The target is a MerR family transcriptional regulator from Lactobacillaceae.

Target sequence: MNIQQVAAELLISPDTIRRWERLGMIPPIKRDNNGIRNLTKRDLQWLKFAKLLHAMNISSDFQIEYVKLVMLGKYATLARQTFVEEKLAQLQADYQCLVKQIKQIEQLVENEELD

Starting antibody Fv, with heavy (HC) and light (LC) chains each numbered sequentially: VH: EVQLVESGGGLVQPGGSLRLSCAASGFTFSDYEYNWVRQAPGKGLEWVGEIDLFFLDYTTHYAESVKGRFTISRDDSKNSLYLQMNSLKTEDTAVYYCARDSYNPFAPSNYLDEPAPWGQGTTVTVSS VL: DIVMTQTPLSLSVTPGQPASISCKSSQSLLDSQGRNLLNWVLQKPGQSPQRLIYEASNRVSGVPDRFSGSGSGTDFTLKISRVEAEDVGVYYCMQVYNFTTFGQGTKLEIK

Computed backbone of the complex, before any changes:
Amino acid sequence: MNIQQVAAELLISPDTIRRWERLGMIPPIKRDNNGIRNLTKRDLQWLKFAKLLHAMNISSDFQIEYVKLVMLGKYATLARQTFVEEKLAQLQADYQCLVKQIKQIEQLVENEELD
Amino acid sequence: EVQLVESGGGLVQPGGSLRLSCAASGFTFSDYEYNWVRQAPGKGLEWVGEIDLFFLDYTTHYAESVKGRFTISRDDSKNSLYLQMNSLKTEDTAVYYCARDSYNPFAPSNYLDEPAPWGQGTTVTVSS
Amino acid sequence: DIVMTQTPLSLSVTPGQPASISCKSSQSLLDSQGRNLLNWVLQKPGQSPQRLIYEASNRVSGVPDRFSGSGSGTDFTLKISRVEAEDVGVYYCMQVYNFTTFGQGTKLEIK
């Protein structure tokens, strides 16, 4: 697949794909004999992952470090697992905090209506 | 025990429709990608298509020979994979297998040394 | 579209003798992580396919060590050091680099 086809499928610009590759947010995309990016299913999966993390406001620094750990292969398996587990714990704590904040807002609304 | 069981095969006329099901048990269905693969009588294996995970938006991809006629779907709450086949042709006659993808692009090889289950197959015959 | 070409398409082997199957792809199957995304699959008579080798050279759990895979990039080989009666069936190479494509299959028979 070429970069235009992938950009259209994922609803992101070709420049975003190029930037994410340059920043290390996805593994390097192989080029064909003419030097043109030849994207595969694996590249699509990485780009969807980058898009998801971006939509969740997870920092580019997290994604860049995760890609580095993946590129190290089996020698970094524990480090990668620990890195993901720490992020998951952070997201779970943030979710619980948000639940509490929503309850406080609900209480304020109820008290305003019960005058 | 890890199992995949296909069903829904049968005899159908050209131009007809058929829906195949694949029921999964013994593993966390939602963690995997799935493929449909078919085998015409006396022929080799032919990839039909695939469906991705939830966090990849359940994106589907198809072999050119079935694109526009076949639709893959999944219901993670029912541990089930489906293949909707429309506008059937005689060349669609085959045994249809569902297969769990053992490849995980986000982890080095940890799940790849497990036996990848294939179902037993369900036979589709497209004949006048 | 990645084309997979197997040779030979048929083998007749005396039990205890070695067998070798070649698989060539139209594109390199080596990914950016240094993995060769090529599997070997066996379909025994009357059975569903089963994976033998993943990433060109790694045996799936439970596969006998007489099966070995080798190769990189576009050229891959499956070897059986000593063929047994239970090894009969059709062997497929299967690329998983960009979606999935199978070779034509190699039918292994016992003489």

All structures and binding outcomes here were computed, not measured.

## Candidate 1: HC Asp31→Ser + HC Pro105→Phe + LC Val96→Ala

HC Asp31 had no steady target contact, HC Pro105 grazed target Gln45 and Trp46, and the LC Val96 backbone hydrogen-bonded to target Arg42. The modelled interaction got stronger, and all three mutations were carried forward.

HC Phe105 lay against target Gln45, Trp46 and Phe49, while the other new residues made no lasting contact. A ring plausibly suited this aromatic patch, though this candidate alone could not assign credit.

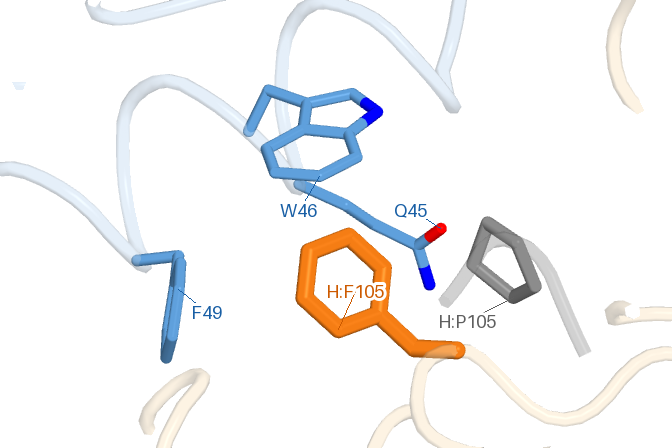
HC Pro105→Phe beside target Gln45, Trp46 and Phe49, with the old side chain gray, the new one orange and target residues blue. Dashes in these pictures mark polar contacts in a single prediction; some don't hold up in repeat predictions, and the text doesn't count them.

## Candidate 2: HC Leu56→Asn

HC Leu56 rested against target Gln45 and Lys48, its backbone hydrogen-bonding to the lysine. This candidate was predicted to bind worse and was dropped.

Asparagine kept only the packing against target Lys48, which also lost its hydrogen bond from HC Thr59. A polar amide probably covered this surface less well.

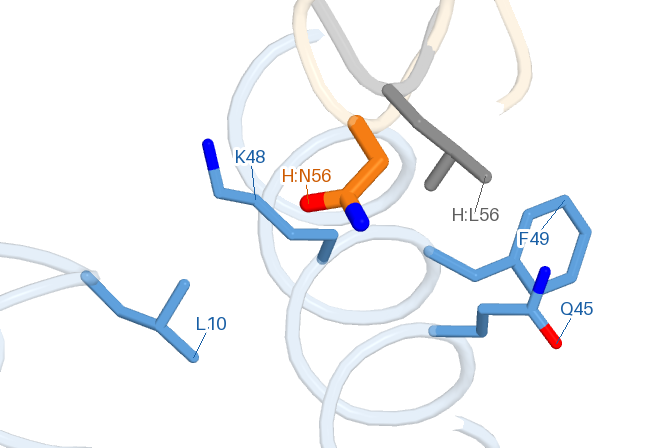
HC Leu56→Asn with target Gln45, Lys48 and Phe49.

## Candidate 3: HC Glu33→Tyr

HC Glu33 formed salt bridges with target Lys41 and Arg42 and a hydrogen bond with target Gln45. With tyrosine the modelled interaction got weaker, so glutamate stayed.

The ring leaned on target Gln45, but the salt bridges were gone. Packing apparently could not replace a negative charge beside these basic residues.

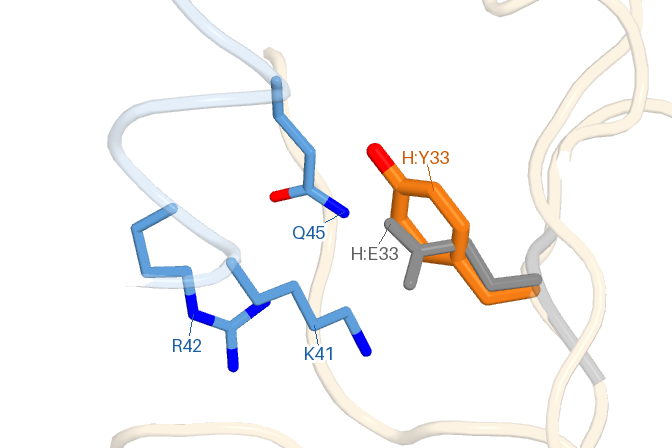
HC Glu33→Tyr with target Lys41, Arg42 and Gln45.

## Candidate 4: HC Asp101→Ser

HC Asp101 made a salt bridge with target Lys41. Predicted binding was worse, and the mutation was discarded.

Serine, short and neutral, found no steady partner, again suggesting that this region favored acidic side chains.

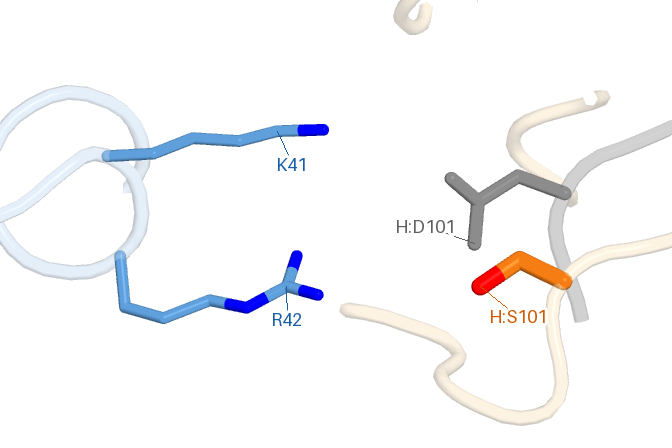
HC Asp101→Ser with target Lys41 and Arg42.

## Candidate 5: HC Asp101→Arg + HC Phe106→Trp + HC Ala107→Gln

HC Asp101 paired with target Lys41, HC Phe106 lay against target Phe49, and HC Ala107 brushed target Arg80. The combination weakened the modelled interaction and was not kept.

HC Trp106 retained the packing and added a backbone hydrogen bond to target Tyr66, while HC Gln107 remained peripheral. HC Arg101 brought positive charge close to target Lys41, making repulsion a likely but unisolated cause.

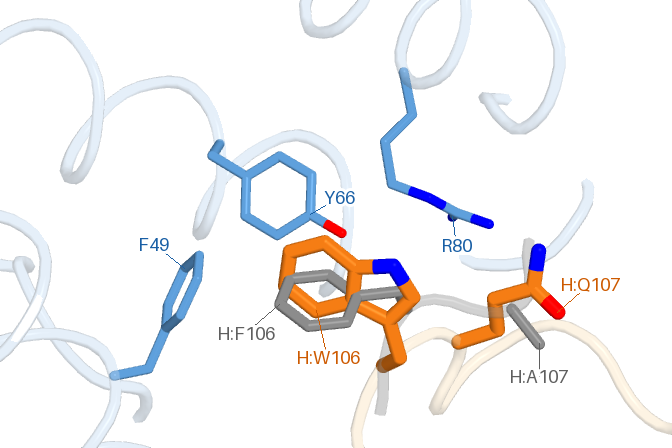
HC Phe106→Trp + HC Ala107→Gln with target Phe49, Tyr66 and Arg80.

## Candidate 6: LC Tyr97→Asn

LC Tyr97 sat against target Thr40. The candidate was predicted to bind worse than the best design so far, which kept its tyrosine.

Asparagine only skimmed target Thr40, Lys41 and Arg42, and LC Leu30 lost its backbone hydrogen bond to target Lys30. The smaller side chain probably offered too little packing surface.

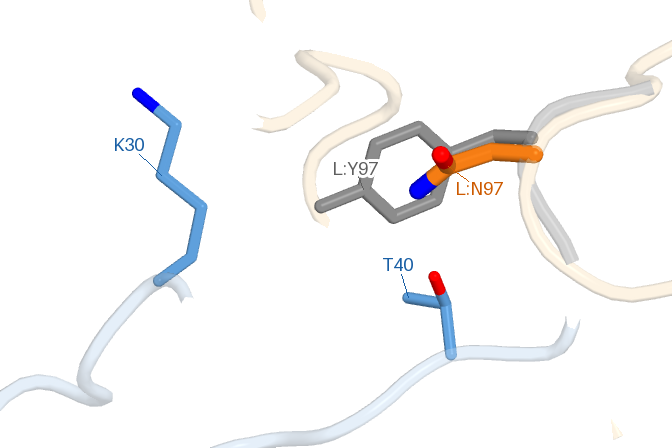
LC Tyr97→Asn with target Lys30 and Thr40.

## Candidate 7: HC Ser31→Asn + HC Leu53→Gly + HC Phe105→Pro

Of these residues, only HC Phe105 steadily touched the target, at Gln45, Trp46 and Phe49. The modelled interaction got far weaker, and nothing was carried forward.

Proline made only glancing contact with target Gln45 and Trp46, and the other new residues had no steady partners. LC Asn98 also let go of target Thr40 and Lys41. Losing the ring may have hurt, as may a looser loop around the glycine.

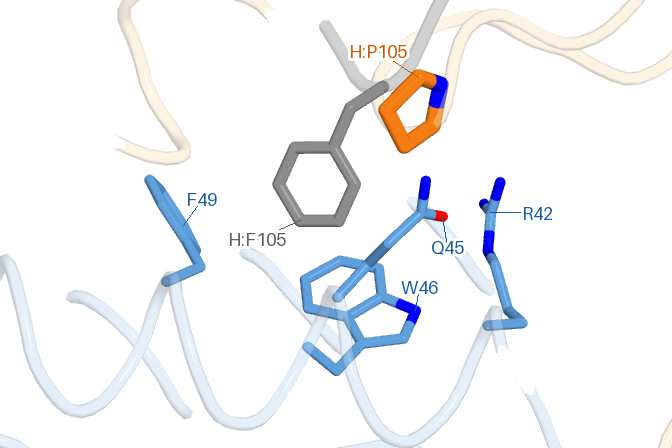
HC Phe105→Pro with target Gln45, Trp46 and Phe49.

## Candidate 8: HC Phe106→Met

HC Phe106 contacted target Phe49. Predicted binding was about the same, so the best design so far stood.

Methionine reached both Phe49 and Tyr66 of the target. A flexible hydrophobic side chain seemed able to stand in for the ring.

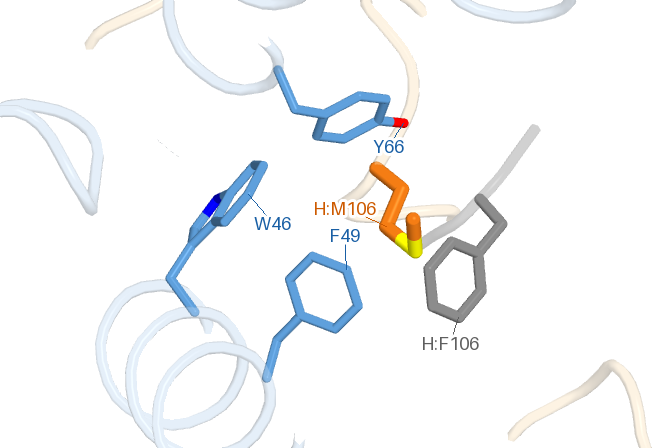
HC Phe106→Met with target Trp46, Phe49 and Tyr66.

## Candidate 9: HC Phe55→Tyr + HC Leu56→Pro + LC Tyr97→Phe

HC Phe55 touched target Leu52, HC Leu56 met target Gln45 and Lys48, and LC Tyr97 covered target Thr40. The strength of the modelled interaction hardly changed, and the set was not adopted.

HC Tyr55 and HC Pro56 largely withdrew, but HC Phe54 moved onto target Gln45, Lys48 and Phe49. LC Phe97 met target Asn38 and Thr40 and hydrogen-bonded backbone to backbone with target Lys41, while LC Asn98 lost its contacts. Gains and losses may have cancelled.

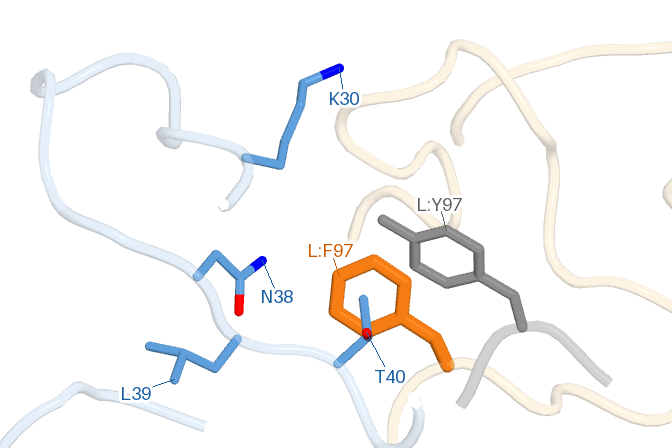
LC Tyr97→Phe with target Asn38, Leu39 and Thr40.

## Candidate 10: HC Ala107→Leu

HC Ala107 only just reached target Arg80. This candidate was predicted to bind better and became the best design so far.

Leucine's contact was equally marginal, so it did not explain the gain. Elsewhere, HC Phe55 shifted from target Leu52 to Lys48 and Phe49, and HC Leu56 from target Lys48 to Leu52. The effect may have been indirect.

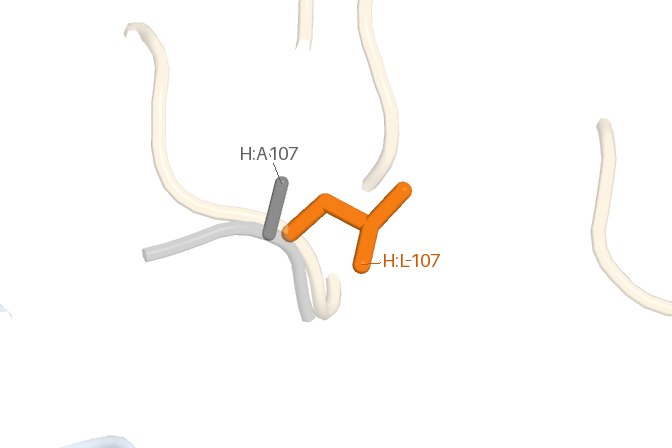
HC Ala107→Leu, with no target residue near enough to be drawn.

## Candidate 11: HC Phe55→Leu + HC Pro115→Asp + LC Gln33→Asn

HC Phe55 lay against target Lys48 and Phe49, LC Gln33 met target Val70, and HC Pro115 had no steady partner. Predicted binding stayed roughly level, and the mutations were set aside.

HC Leu55 contacted target Phe49 and Leu52, LC Asn33 hydrogen-bonded to target Arg80, and HC Asp115 remained unengaged. Losses elsewhere, including the salt bridge from HC Asp52 to target Lys48, perhaps offset the new contacts.

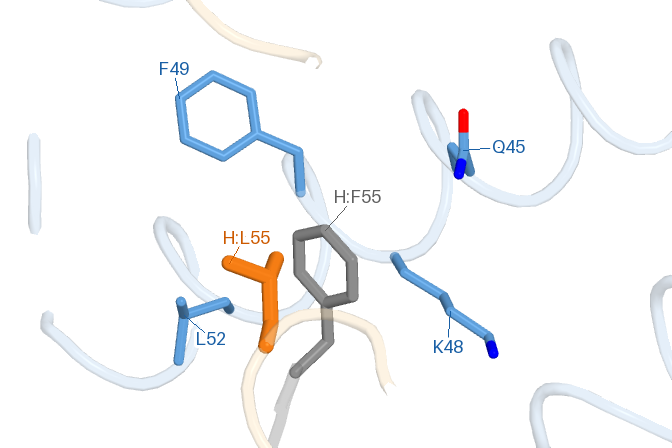
HC Phe55→Leu with target Lys48, Phe49 and Leu52.

## Candidate 12: HC Leu56→Asn + LC Tyr97→Phe + LC Phe99→Pro

HC Leu56 touched target Leu52 and Ala55, LC Tyr97 met target Thr40, and LC Phe99 rested on target Met1 and Lys41. The candidate was predicted to bind far worse and was dropped.

It could not be placed reliably on the target, leaving its contacts unknown. HC Leu56→Asn had already been unfavorable alone, and LC Pro99 may have both removed packing and distorted its loop.

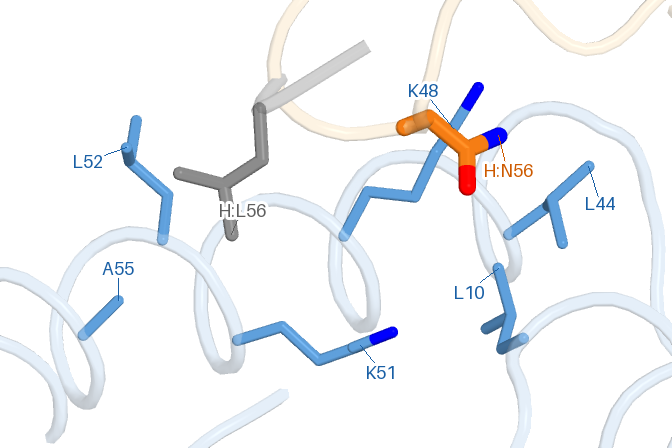
HC Leu56→Asn, overlaid on the earlier design's pose, with target Lys48, Leu52 and Ala55.

## Candidate 13: HC Phe105→Pro

HC Phe105 covered target Gln45, Trp46 and Phe49. Restoring proline made the modelled interaction weaker, so phenylalanine remained.

Proline held on to target Gln45 alone. This reversal isolated the phenylalanine's contribution, which probably came from packing against the target's aromatic rings.

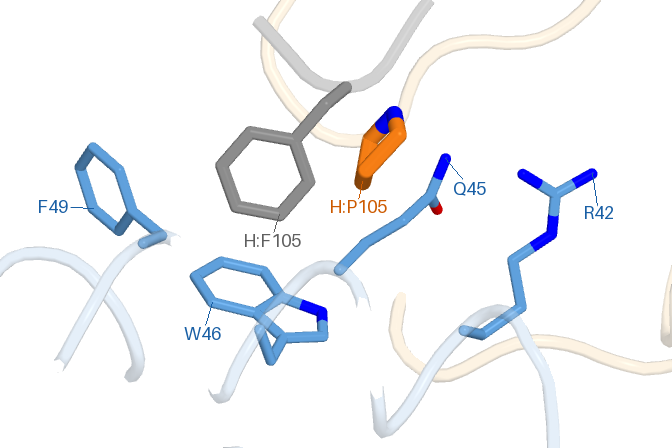
HC Phe105→Pro with target Arg42, Gln45, Trp46 and Phe49.

## Candidate 14: HC Tyr103→Gly + HC Pro108→Ala + LC Tyr97→Val

HC Tyr103 leaned on target Arg42, HC Pro108 grazed target Thr77 and Arg80, and LC Tyr97 contacted target Thr40. A far weaker modelled interaction ruled this set out.

HC Gly103 lost contact and HC Ala108 stayed marginal. LC Val97 still met target Thr40 and added a backbone hydrogen bond with target Lys41. Target Arg42 lost its tyrosine partner and gained a like-charged neighbor in LC Arg35, a plausible cost, though no mutation could be singled out.

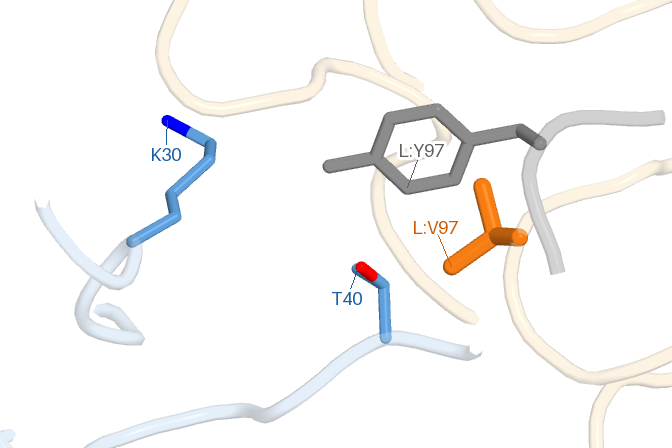
LC Tyr97→Val with target Lys30 and Thr40.

## Candidate 15: LC Asn98→Thr

LC Asn98 sat against target Thr40 and hydrogen-bonded to the backbone of target Lys41. The modelled interaction got stronger, and the mutation was kept.

Threonine only brushed target Met1, Leu39 and Lys41. However, LC Ser32 settled against target Pro28 and Lys30 and hydrogen-bonded to the proline's backbone, while LC Leu30 lost its bond to that lysine. The benefit may have come from this resettling of a neighboring loop.

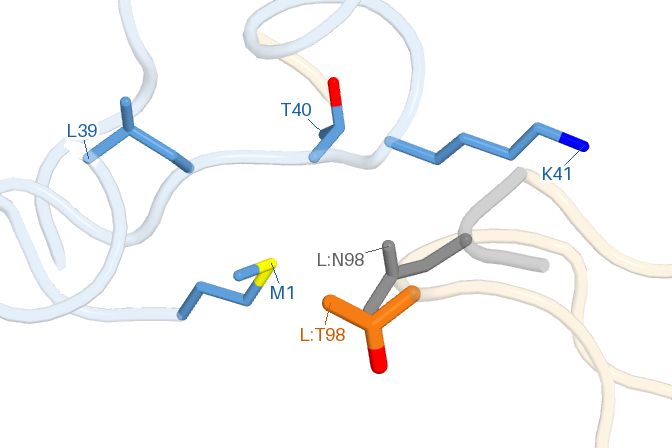
LC Asn98→Thr with target Met1, Leu39, Thr40 and Lys41.

## Candidate 16: HC Glu33→Arg + HC Tyr103→Arg + LC Thr98→Ala

HC Glu33 engaged target Lys41, Arg42 and Gln45, HC Tyr103 lay against that arginine, and LC Thr98 skimmed target Met1, Leu39 and Lys41. Predicted binding was far worse, and the mutations were rejected.

No dependable model of the complex emerged. The new arginines would have faced a positive patch, so repulsion was a reasonable guess.

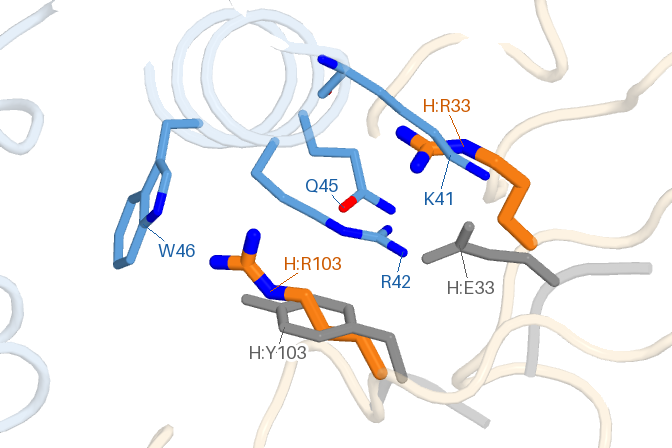
HC Glu33→Arg + HC Tyr103→Arg, overlaid on the earlier design's pose, with target Lys41, Arg42, Gln45 and Trp46.

## The final design and what the target favors

Candidate 15 was the best overall and was predicted to bind far better than the start, with a confidently modelled interface. It carried HC Asp31→Ser + HC Pro105→Phe + HC Ala107→Leu + LC Val96→Ala + LC Asn98→Thr.

Final sequence: VH: EVQLVESGGGLVQPGGSLRLSCAASGFTFSSYEYNWVRQAPGKGLEWVGEIDLFFLDYTTHYAESVKGRFTISRDDSKNSLYLQMNSLKTEDTAVYYCARDSYNFFLPSNYLDEPAPWGQGTTVTVSS VL: DIVMTQTPLSLSVTPGQPASISCKSSQSLLDSQGRNLLNWVLQKPGQSPQRLIYEASNRVSGVPDRFSGSGSGTDFTLKISRVEAEDVGVYYCMQAYTFTTFGQGTKLEIK

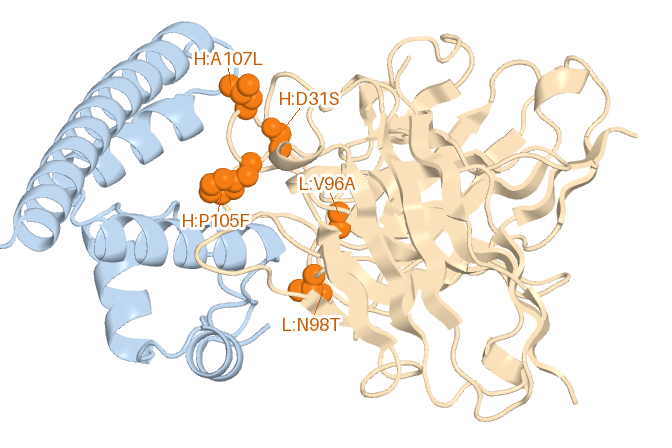
The final complex, with the target pale blue, the binder pale orange and side chains that differ from the start as orange spheres.

The predictions favored acidic side chains opposite the target's basic residues. HC Glu33, Glu50 and Asp101 formed the salt bridges around target Lys41 and Arg42, and HC Asp52 paired with target Lys48, although HC Glu50 and Asp52 were never varied.

They also favored large packing groups: HC Phe105 against target Trp46 and Phe49, phenylalanine or methionine at HC 106, and probably a ring at LC 97 beside target Thr40. HC Tyr103 and LC Phe99 covered target Arg42 and Lys41 respectively, but were changed only in combinations. Leucine was preferred to asparagine at HC 56, while HC Leu107 and LC Thr98 helped despite little direct contact.

By these predictions, a design should avoid neutral or positive replacements for HC Glu33 and Asp101, proline at HC 105, and small polar residues such as asparagine at HC 56 or LC 97.